Target, an Enterobacter DUF4240 domain-containing protein: MNDIYFYKPDDKIKYINECDLWVIARLVDVVNEKKEVKQWMEPFWLSTSDQKGIAIFVSRLDAEILVQYMQRNNERWKVYPLNNFDIQEMMVNCEKLTNNSRYNFIYSFGFWSDSEGNLINKKYCLSQCLAVEGFTVDSRYEGDEDIVIRFSKETLNFIYSCWNNKISDSADYRKYLESVNELDDVICKKEAILALENINSAETNRDFNPDIATIWSMPEQKWIYSNLNNPIN

Starting design, a 75-residue minibinder: MEIIVYKDDDEIGIYVYDEEEGLYFAHRIPYEDATRADYEFVLAILENLEKRYPDSEEIEDIRELIEFVKELLSR

Modelled complex:
């Protein structure tokens, strides 16, 4: 009854990026046809209008803010390092299930705001700034060698450019991310709760196309805002 | 092996576990936030499940959900 279905980390998989990456997952109880309750580890999925993928957060703090916002639904969302998941097995698994050799991770790198500075809410979560990272699973992968997964420097550099110089005059966003990604769980949770206490959320018309992005600045203890006019692939 | 598929007034849910084939999949899609990409993804999975598991106890639910998602995509 208490079986947890979950992808295990694989020591053979390595990924290369400029910062640590984070995912959100939850434990859900699901009843099968035999009336047995099974426990599942469900990753947080995102979609754009035409792309589907698992959410990857560049900021541990952004991930924790979203988790704390969603806690009111009595769901046990939690932030995990990306390397807690076998991302190669996840992608191969999706390929097997869809007969599609192309899958996406979707970066979340901020939240959309309305014109009054409110976070834009959806029924279950907040509207997020997204960038798509496409992967093609090569069926020639070998089981005996280390597998290196590379995340696009171009995509990451675009994300960094959105927030460079926004968190103080000297702040390199990548360096800011290093500091927030090193927070322990308790401090990160407290900071996320504080961030949510300092902003409102509002629903908007489904046709509303936001162009104001926001992130919480830990050193400034406030939400900072930026116009982002170029939606990401 | 576990296959759980459902729809209700608020969402579609798909949960698949097949250790012999190395399959694990868990996802629910609320209608309010669903995009065309969500429905195309779900349809692809459901059609594959129908092919892989034609004798499963869930086959009627899978087929019913396929037709439901096709209708959503046709709108």
């Amino acid at each position: 009854m208490n079986d947890i279905y979950f992808y295990k980390p694989d020591d053979k998989i390595k990924y290369i990026n400029e910062c640590d990456l984070w995912v959100i997952a939850r434990l859900v109880d699901v009843v099968n046809e035999k009336k047995e309750v099974k426990q599942w580890m469900e990753p947080f999925w995102l979609s754009t209008s035409d792309q589907k993928g698992i959410a990857i957060f560049v900021s541990r703090l952004d991930a924790e803010i979203l988790v704390q916002y969603m806690q009111r639904n009595n769901e046990r969302w939690k932030v995990y390092p990306l390397n807690n998941f076998d991302i190669q097995e996840m992608m191969v698994n999706c390929e097997k299930l869809t007969n599609n050799s192309r899958y996406n991770f979707i970066y979340s790198f901020g939240f959309w705001s309305d014109s009054e500075g409110n976070l834009i809410n959806k029924k279950y979560c907040l509207s997020q700034c997204l960038a798509v990272e496409g992967f093609t699973v090569d069926s020639r992968y070998e089981g005996d060698e280390d597998i290196v997964i590379r995340f696009s420097k171009e995509t990451l550099n675009f994300i960094y450019s959105c927030w460079n110089n926004k968190i103080s005059d000297s702040a390199d966003y990548r360096k800011y991310l290093e500091s927030v990604n090193e927070l322990d769980d308790v401090i990160c949770k407290k900071e996320a709760i504080l961030a949510l206490e300092n902003i409102n959320s509002a629903e908007t018309n489904r046709d509303f196309n936001p162009d104001i992005a926001t992130i919480w600045s830990m050193p400034e203890q406030k939400w900072i805002y930026s116009n982002l006019n170029n939606p990401i692939n | 092996m576990e296959i759980i598929v459902y729809k209700d007034d608020d969402e579609i849910g798909i949960y698949v576990y097949d250790e012999e084939e190395g399959l694990y999949f868990a996802h629910r899609i609320p209608y309010e936030d669903a995009t065309r990409a969500d429905y195309e993804f779900v349809l692809a999975i459901l059609e594959n499940l129908e092919k892989r598991y034609p004798d499963s106890e869930e086959i009627e639910d899978i087929r019913e959900l396929i037709e439901f998602v096709k209708e959503l995509l046709s709108r």

The site centred on target strands carrying W40, E42 and W45, beside a target helix carrying N93, K96 and L97. The binder laid its three strands against this surface, and its first helix reached target S47, K52 and T98. All structures and binding outcomes here were computational predictions, not measurements. Residues below belong to the binder unless marked as the target's.

## Mutant 1

Changing F to Y at position 25, E to D at 32, A to Q at 37 and D to L at 38 was predicted to weaken binding. D38 had hydrogen-bonded to target S47 and formed a salt bridge with target K52. Leucine could do neither, and H27 also lost hold of that lysine. Positions 25 and 32 kept their contacts, so the broken polar network was the likeliest cause.

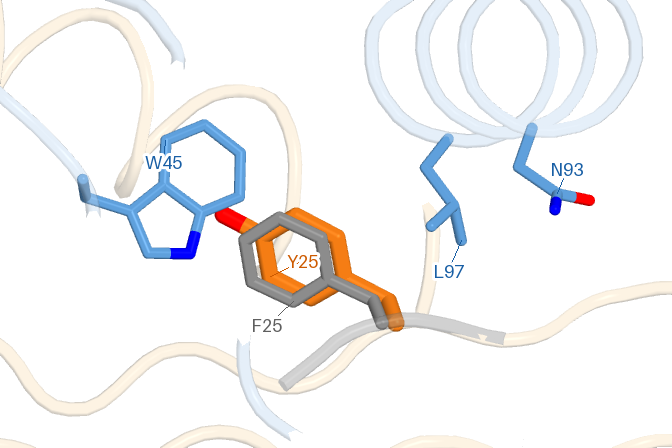
F to Y at position 25 near target W45, N93 and L97, with the old side chain gray, the new one orange and target residues blue. Here and below, any dashes link polar atoms that lie close in one sampled model; the description keeps to bonds found in a majority of the models.

## Mutant 2

With E to Y at position 11, A to T at 26, I to M at 45 and D to R at 61, the modelled interface bound far worse. The binder could not be placed reliably. A26, on strand 3, had sat against target E42, where branched threonine may have been too bulky.

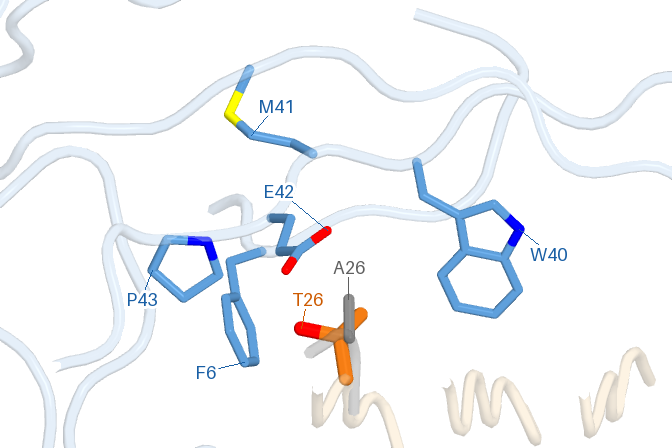
A to T at position 26, near target W40, M41 and E42.

## Mutant 3

The mutant with L to R at position 23 and F to Y at 41 was compared with the parent sequence, and its predicted binding was far worse. No dependable pose emerged. L23 had rested against target N93 and K96, and F41 against target W45, K52 and T98. Either a positive charge beside lysine or a hydroxyl in a packed site could have been responsible.

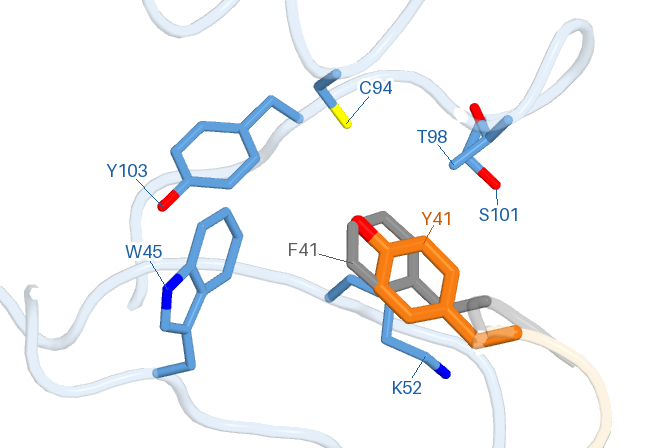
F to Y at position 41, near target W45, K52 and T98.

## Mutant 4

For Y to R at position 15 and E to V at 32, predicted affinity was far lower than for the parent sequence. The new contacts were uncertain. Y15, on strand 2, had covered target V28, V30 and W40 while hydrogen-bonding to target E42. Arginine probably suited that largely nonpolar patch poorly.

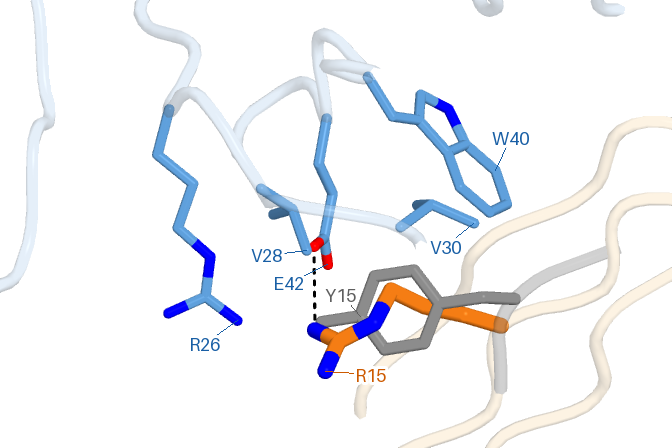
Y to R at position 15, near target V28, V30, W40 and E42.

## Mutant 5

Introducing A to V at position 26 and A to Y at 37 was expected to weaken binding. V26 added contact with target W40, while position 37 traded target D50 for S49. T35, A44 and N48 all lost contacts, suggesting that the larger side chains had unsettled the seating of helix 1.

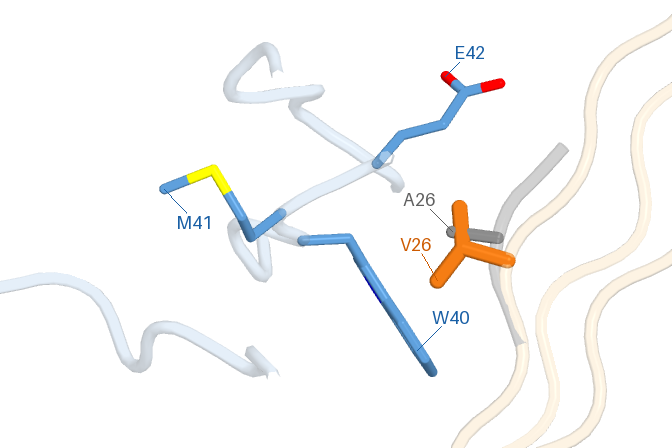
A to V at position 26, near target W40, M41 and E42.

## Mutant 6

With V to I at position 16 and R to M at 36, the modelled interface bound better. I16 still brushed target W40 and now also grazed target L97, while M36 gave up a faint contact with target S49. Extra nonpolar filling may have helped, but these small changes did not clearly explain the gain. This mutant became the parent sequence.

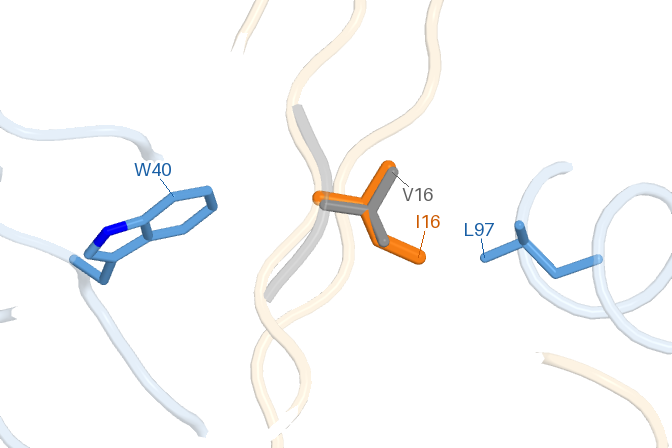
V to I at position 16, near target W40 and L97.

## Mutant 7

Against the parent sequence, Y to V at position 24 with F to W at 41 was judged far worse in predicted binding. No reliable complex was obtained. Y24 had lain against target Y5, F6, Y7 and W40 and hydrogen-bonded to the target backbone. Valine offered no side-chain hydrogen bond, and tryptophan may have crowded the site at 41.

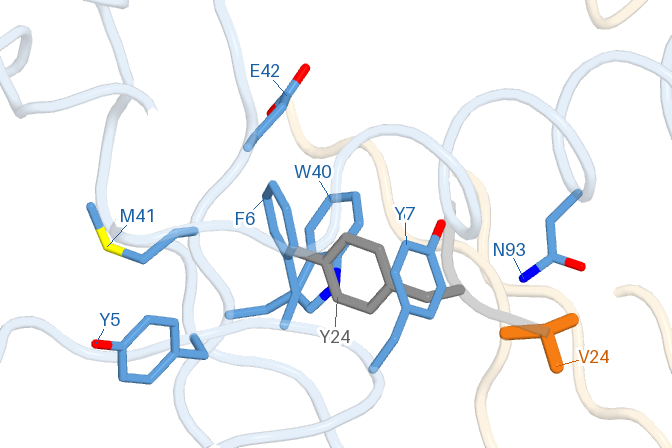
Y to V at position 24, near target Y5, F6, Y7 and W40.

## Mutant 8

For E to D at position 2, Y to N at 24, P to F at 30 and A to V at 37, predicted affinity was higher. D2 gained a salt bridge with target K38. N24 gave up the ring's packing but hydrogen-bonded to target W40, as the backbones of I16 and F25 now did too. The smaller polar residue may have let the strands settle closer.

F30 reached target Y124, V37 contacted target S47, D50, Q51 and K52, and R28 exchanged its backbone hydrogen bond to target E42 for a salt bridge. No single mutation could be credited, and all four were carried forward.

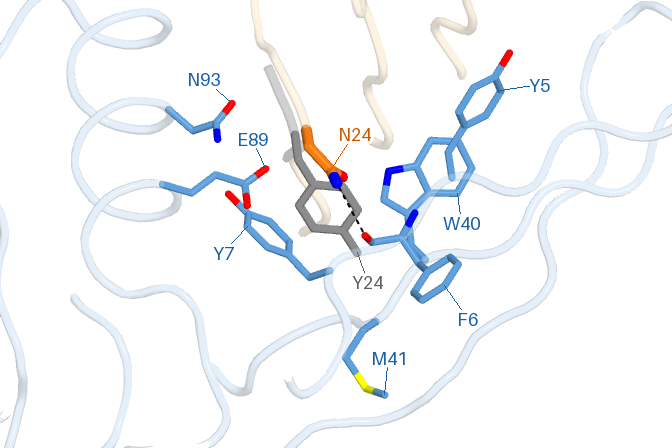
Y to N at position 24, near target Y5, Y7, W40 and N93.

## Mutant 9

Changing D to G at position 2, I to S at 4, D to N at 38 and F to M at 41 was predicted to make binding much weaker. The pose was unresolved. The mutations removed the acids paired with target K38 and K52, along with side chains that had packed against target W40 and W45, so several anchors were probably lost together.

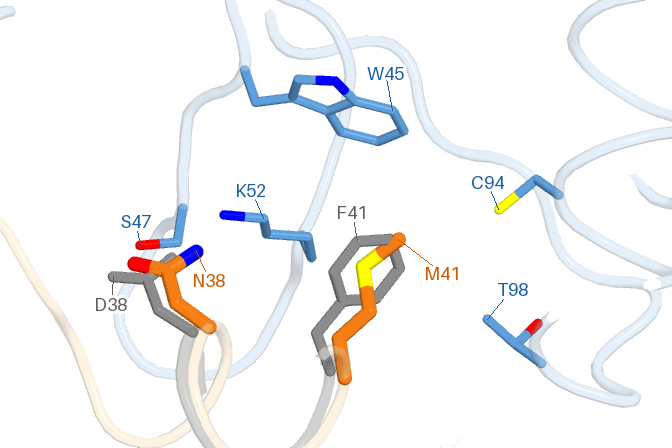
F to M at position 41 and D to N at 38, overlaid on the parent pose near target W45, S47 and K52.

## Mutant 10

With I to N at position 4, Y to I at 17, I to N at 45 and N to E at 48, the modelled interface bound far worse. Its geometry could not be trusted. I4 had met target V30 and W40, and I45 had grazed target L97, both poor settings for asparagine. Glutamate also could not donate the hydrogen bonds that N48 had made to the backbone of target K96 and L97. Any of these may have mattered.

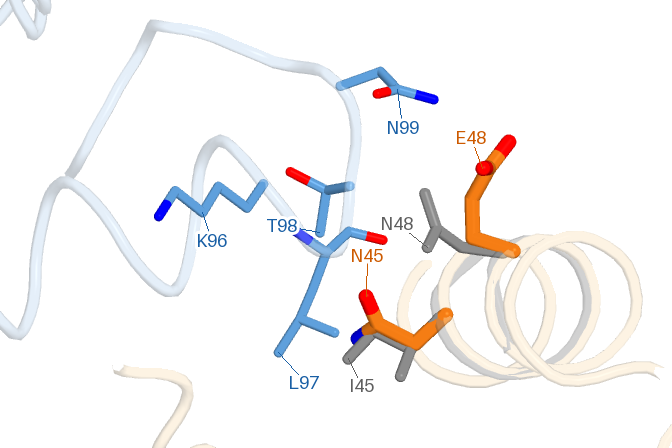
N to E at position 48 and I to N at 45, overlaid on the parent pose near target K96, L97 and T98.

## Mutant 11

The mutant with Y to G at position 15, F to K at 25, R to K at 28 and F to M at 30 was computed to bind far worse than the parent sequence. No convincing placement was found. Losing aromatic packing was a plausible cause, particularly with a charge replacing F25 against target W45 and L97.

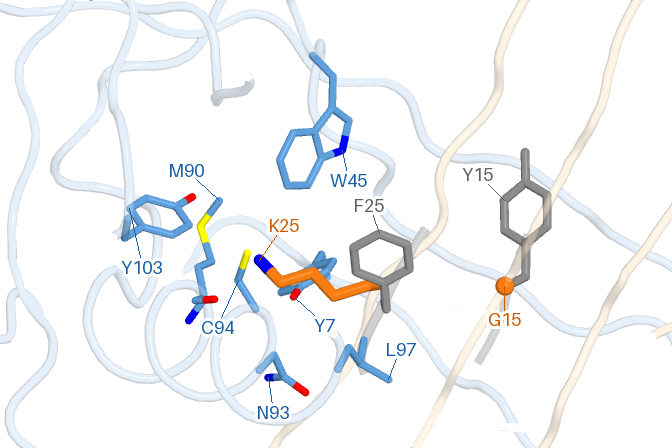
F to K at position 25 and Y to G at 15, overlaid on the parent pose with target W45, N93 and L97.

## Mutant 12

For D to E at position 10, E to K at 11, A to L at 44 and I to V at 45, predicted affinity was higher. Positions 44 and 45 had only grazed the target, but L44 now packed against target T98 and V45 against target L97. Contacts at 10 and 11 remained faint or absent, so a better helix fit seemed the likelier explanation. The gain came although R28 lost its salt bridge to target E42 and N48 its hydrogen bond to target L97. All four mutations were kept.

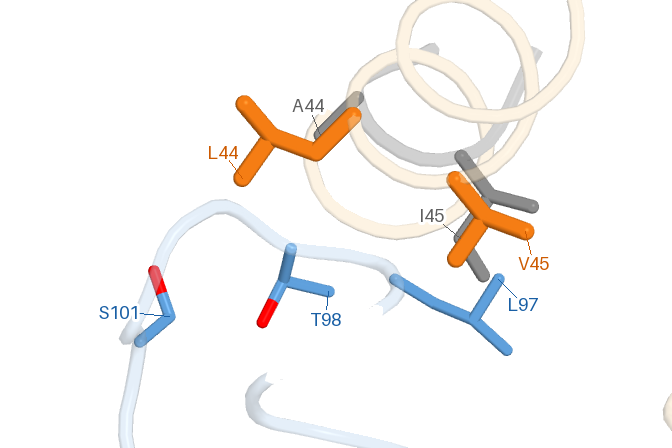
A to L at position 44 and I to V at 45, near target L97, T98 and S101.

## Mutant 13

Introducing E to V at position 21, N to Q at 24, R to V at 28 and L to F at 44 was expected to weaken binding greatly. The binder's position was uncertain. N24 had hydrogen-bonded to target F6 and W40, a geometry that longer glutamine may have missed. Valine also could not replace the salt bridge from R28 to target E75.

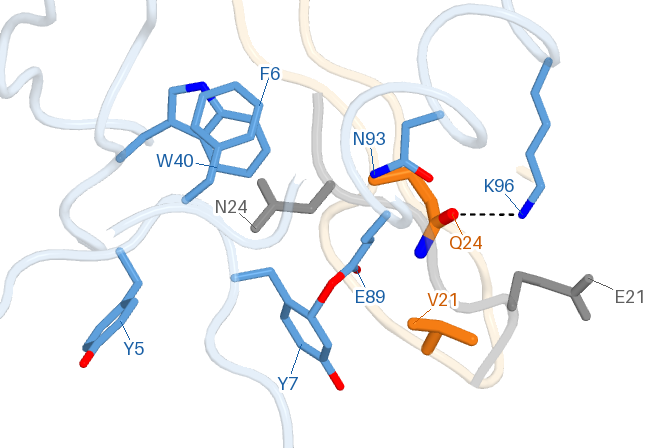
N to Q at position 24 and E to V at 21, near target F6, W40, N93 and K96.

## Mutant 14

With Y to L at position 15, R to Q at 28, F to E at 41 and R to Y at 52, the modelled interface bound far worse. The binder shifted. L15 lost the hydrogen bonds to target R26 and E42, Q28 lost the salt bridge to target E75, and E41 made no stable contact. Y52 touched target K96 without the former hydrogen bond. New bonds from Y6 and Q28 to target E42 apparently did not compensate.

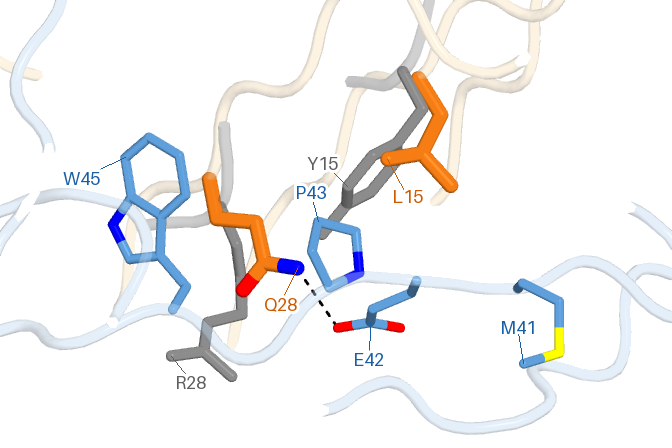
Y to L at position 15 and R to Q at 28, with the old binder overlaid on the new pose near target E42 and W45.

## Mutant 15

Against the parent sequence, Y to I at position 17, A to L at 26, F to Y at 41 and L to F at 44 were together judged far worse in predicted binding. No pose was well supported. Enlarging residues already in contact with target E42, W45 and T98 may have overfilled the interface, and the ring that had met target Y5 was gone.

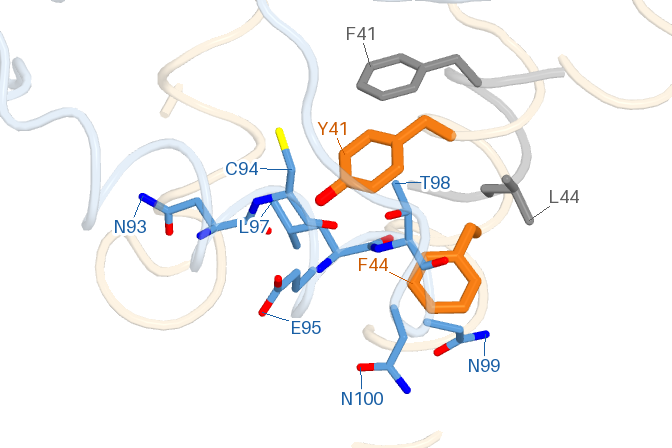
F to Y at position 41 and L to F at 44, overlaid on the parent pose near target C94, L97 and T98.

## Mutant 16

For R to K at position 28 and E to V at 32, predicted affinity was far lower. The complex was poorly defined. R28 had paired with target E75, and E32 with target K123. Valine removed one charge, while lysine kept the other but lacked arginine's reach and hydrogen-bonding geometry. Either could have explained the loss.

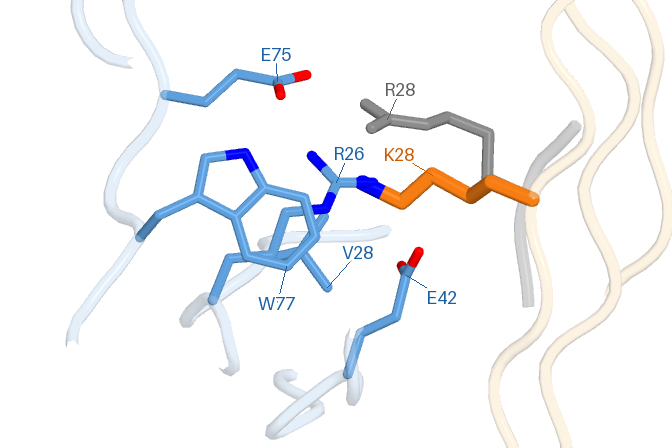
R to K at position 28, overlaid on the parent pose near target R26, E42 and E75.

## Final design

Mutant 12, which also carried the mutations of mutants 6 and 8, was best overall and was predicted to bind far better than the starting design.

Final sequence: MDIIVYKDDEKIGIYIYDEEEGLNFAHRIFYEDATMVDYEFVLLVLENLEKRYPDSEEIEDIRELIEFVKELLSR

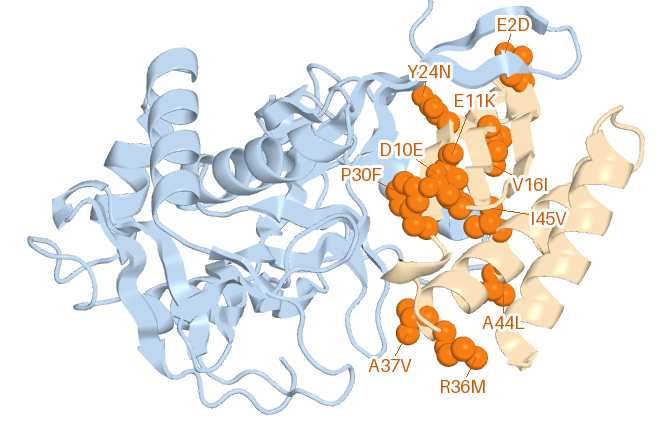
The final complex, with the target pale blue, the binder pale orange and side chains that differ from the start as orange spheres.

The predictions favored aromatic packing around the target's tryptophans, with Y15 against target W40, and F25 and F41 against target W45. Aliphatic residues surrounded this core: I4 by target V30, V37 by target K52, and I16, L44 and V45 by target L97 and T98. On strand 3, they favored a short hydrogen-bonding amide at 24, a small residue at 26 and a ring at 30.

The preferred polar contacts were acids at 2, 32 and 38, facing target K38, K123 and K52 respectively, and arginine at 28, facing target E75. Hydrogen-bond donors at 48 and 52 held the backbone of target K96.

Mutations always came in groups, so these preferences remained inferences. The predictions argued against replacing Y15, R28 or F41, even conservatively at the latter two. They also disfavored enlarging A26, removing the lysine-facing acids, and putting polar or charged side chains on the nonpolar patches.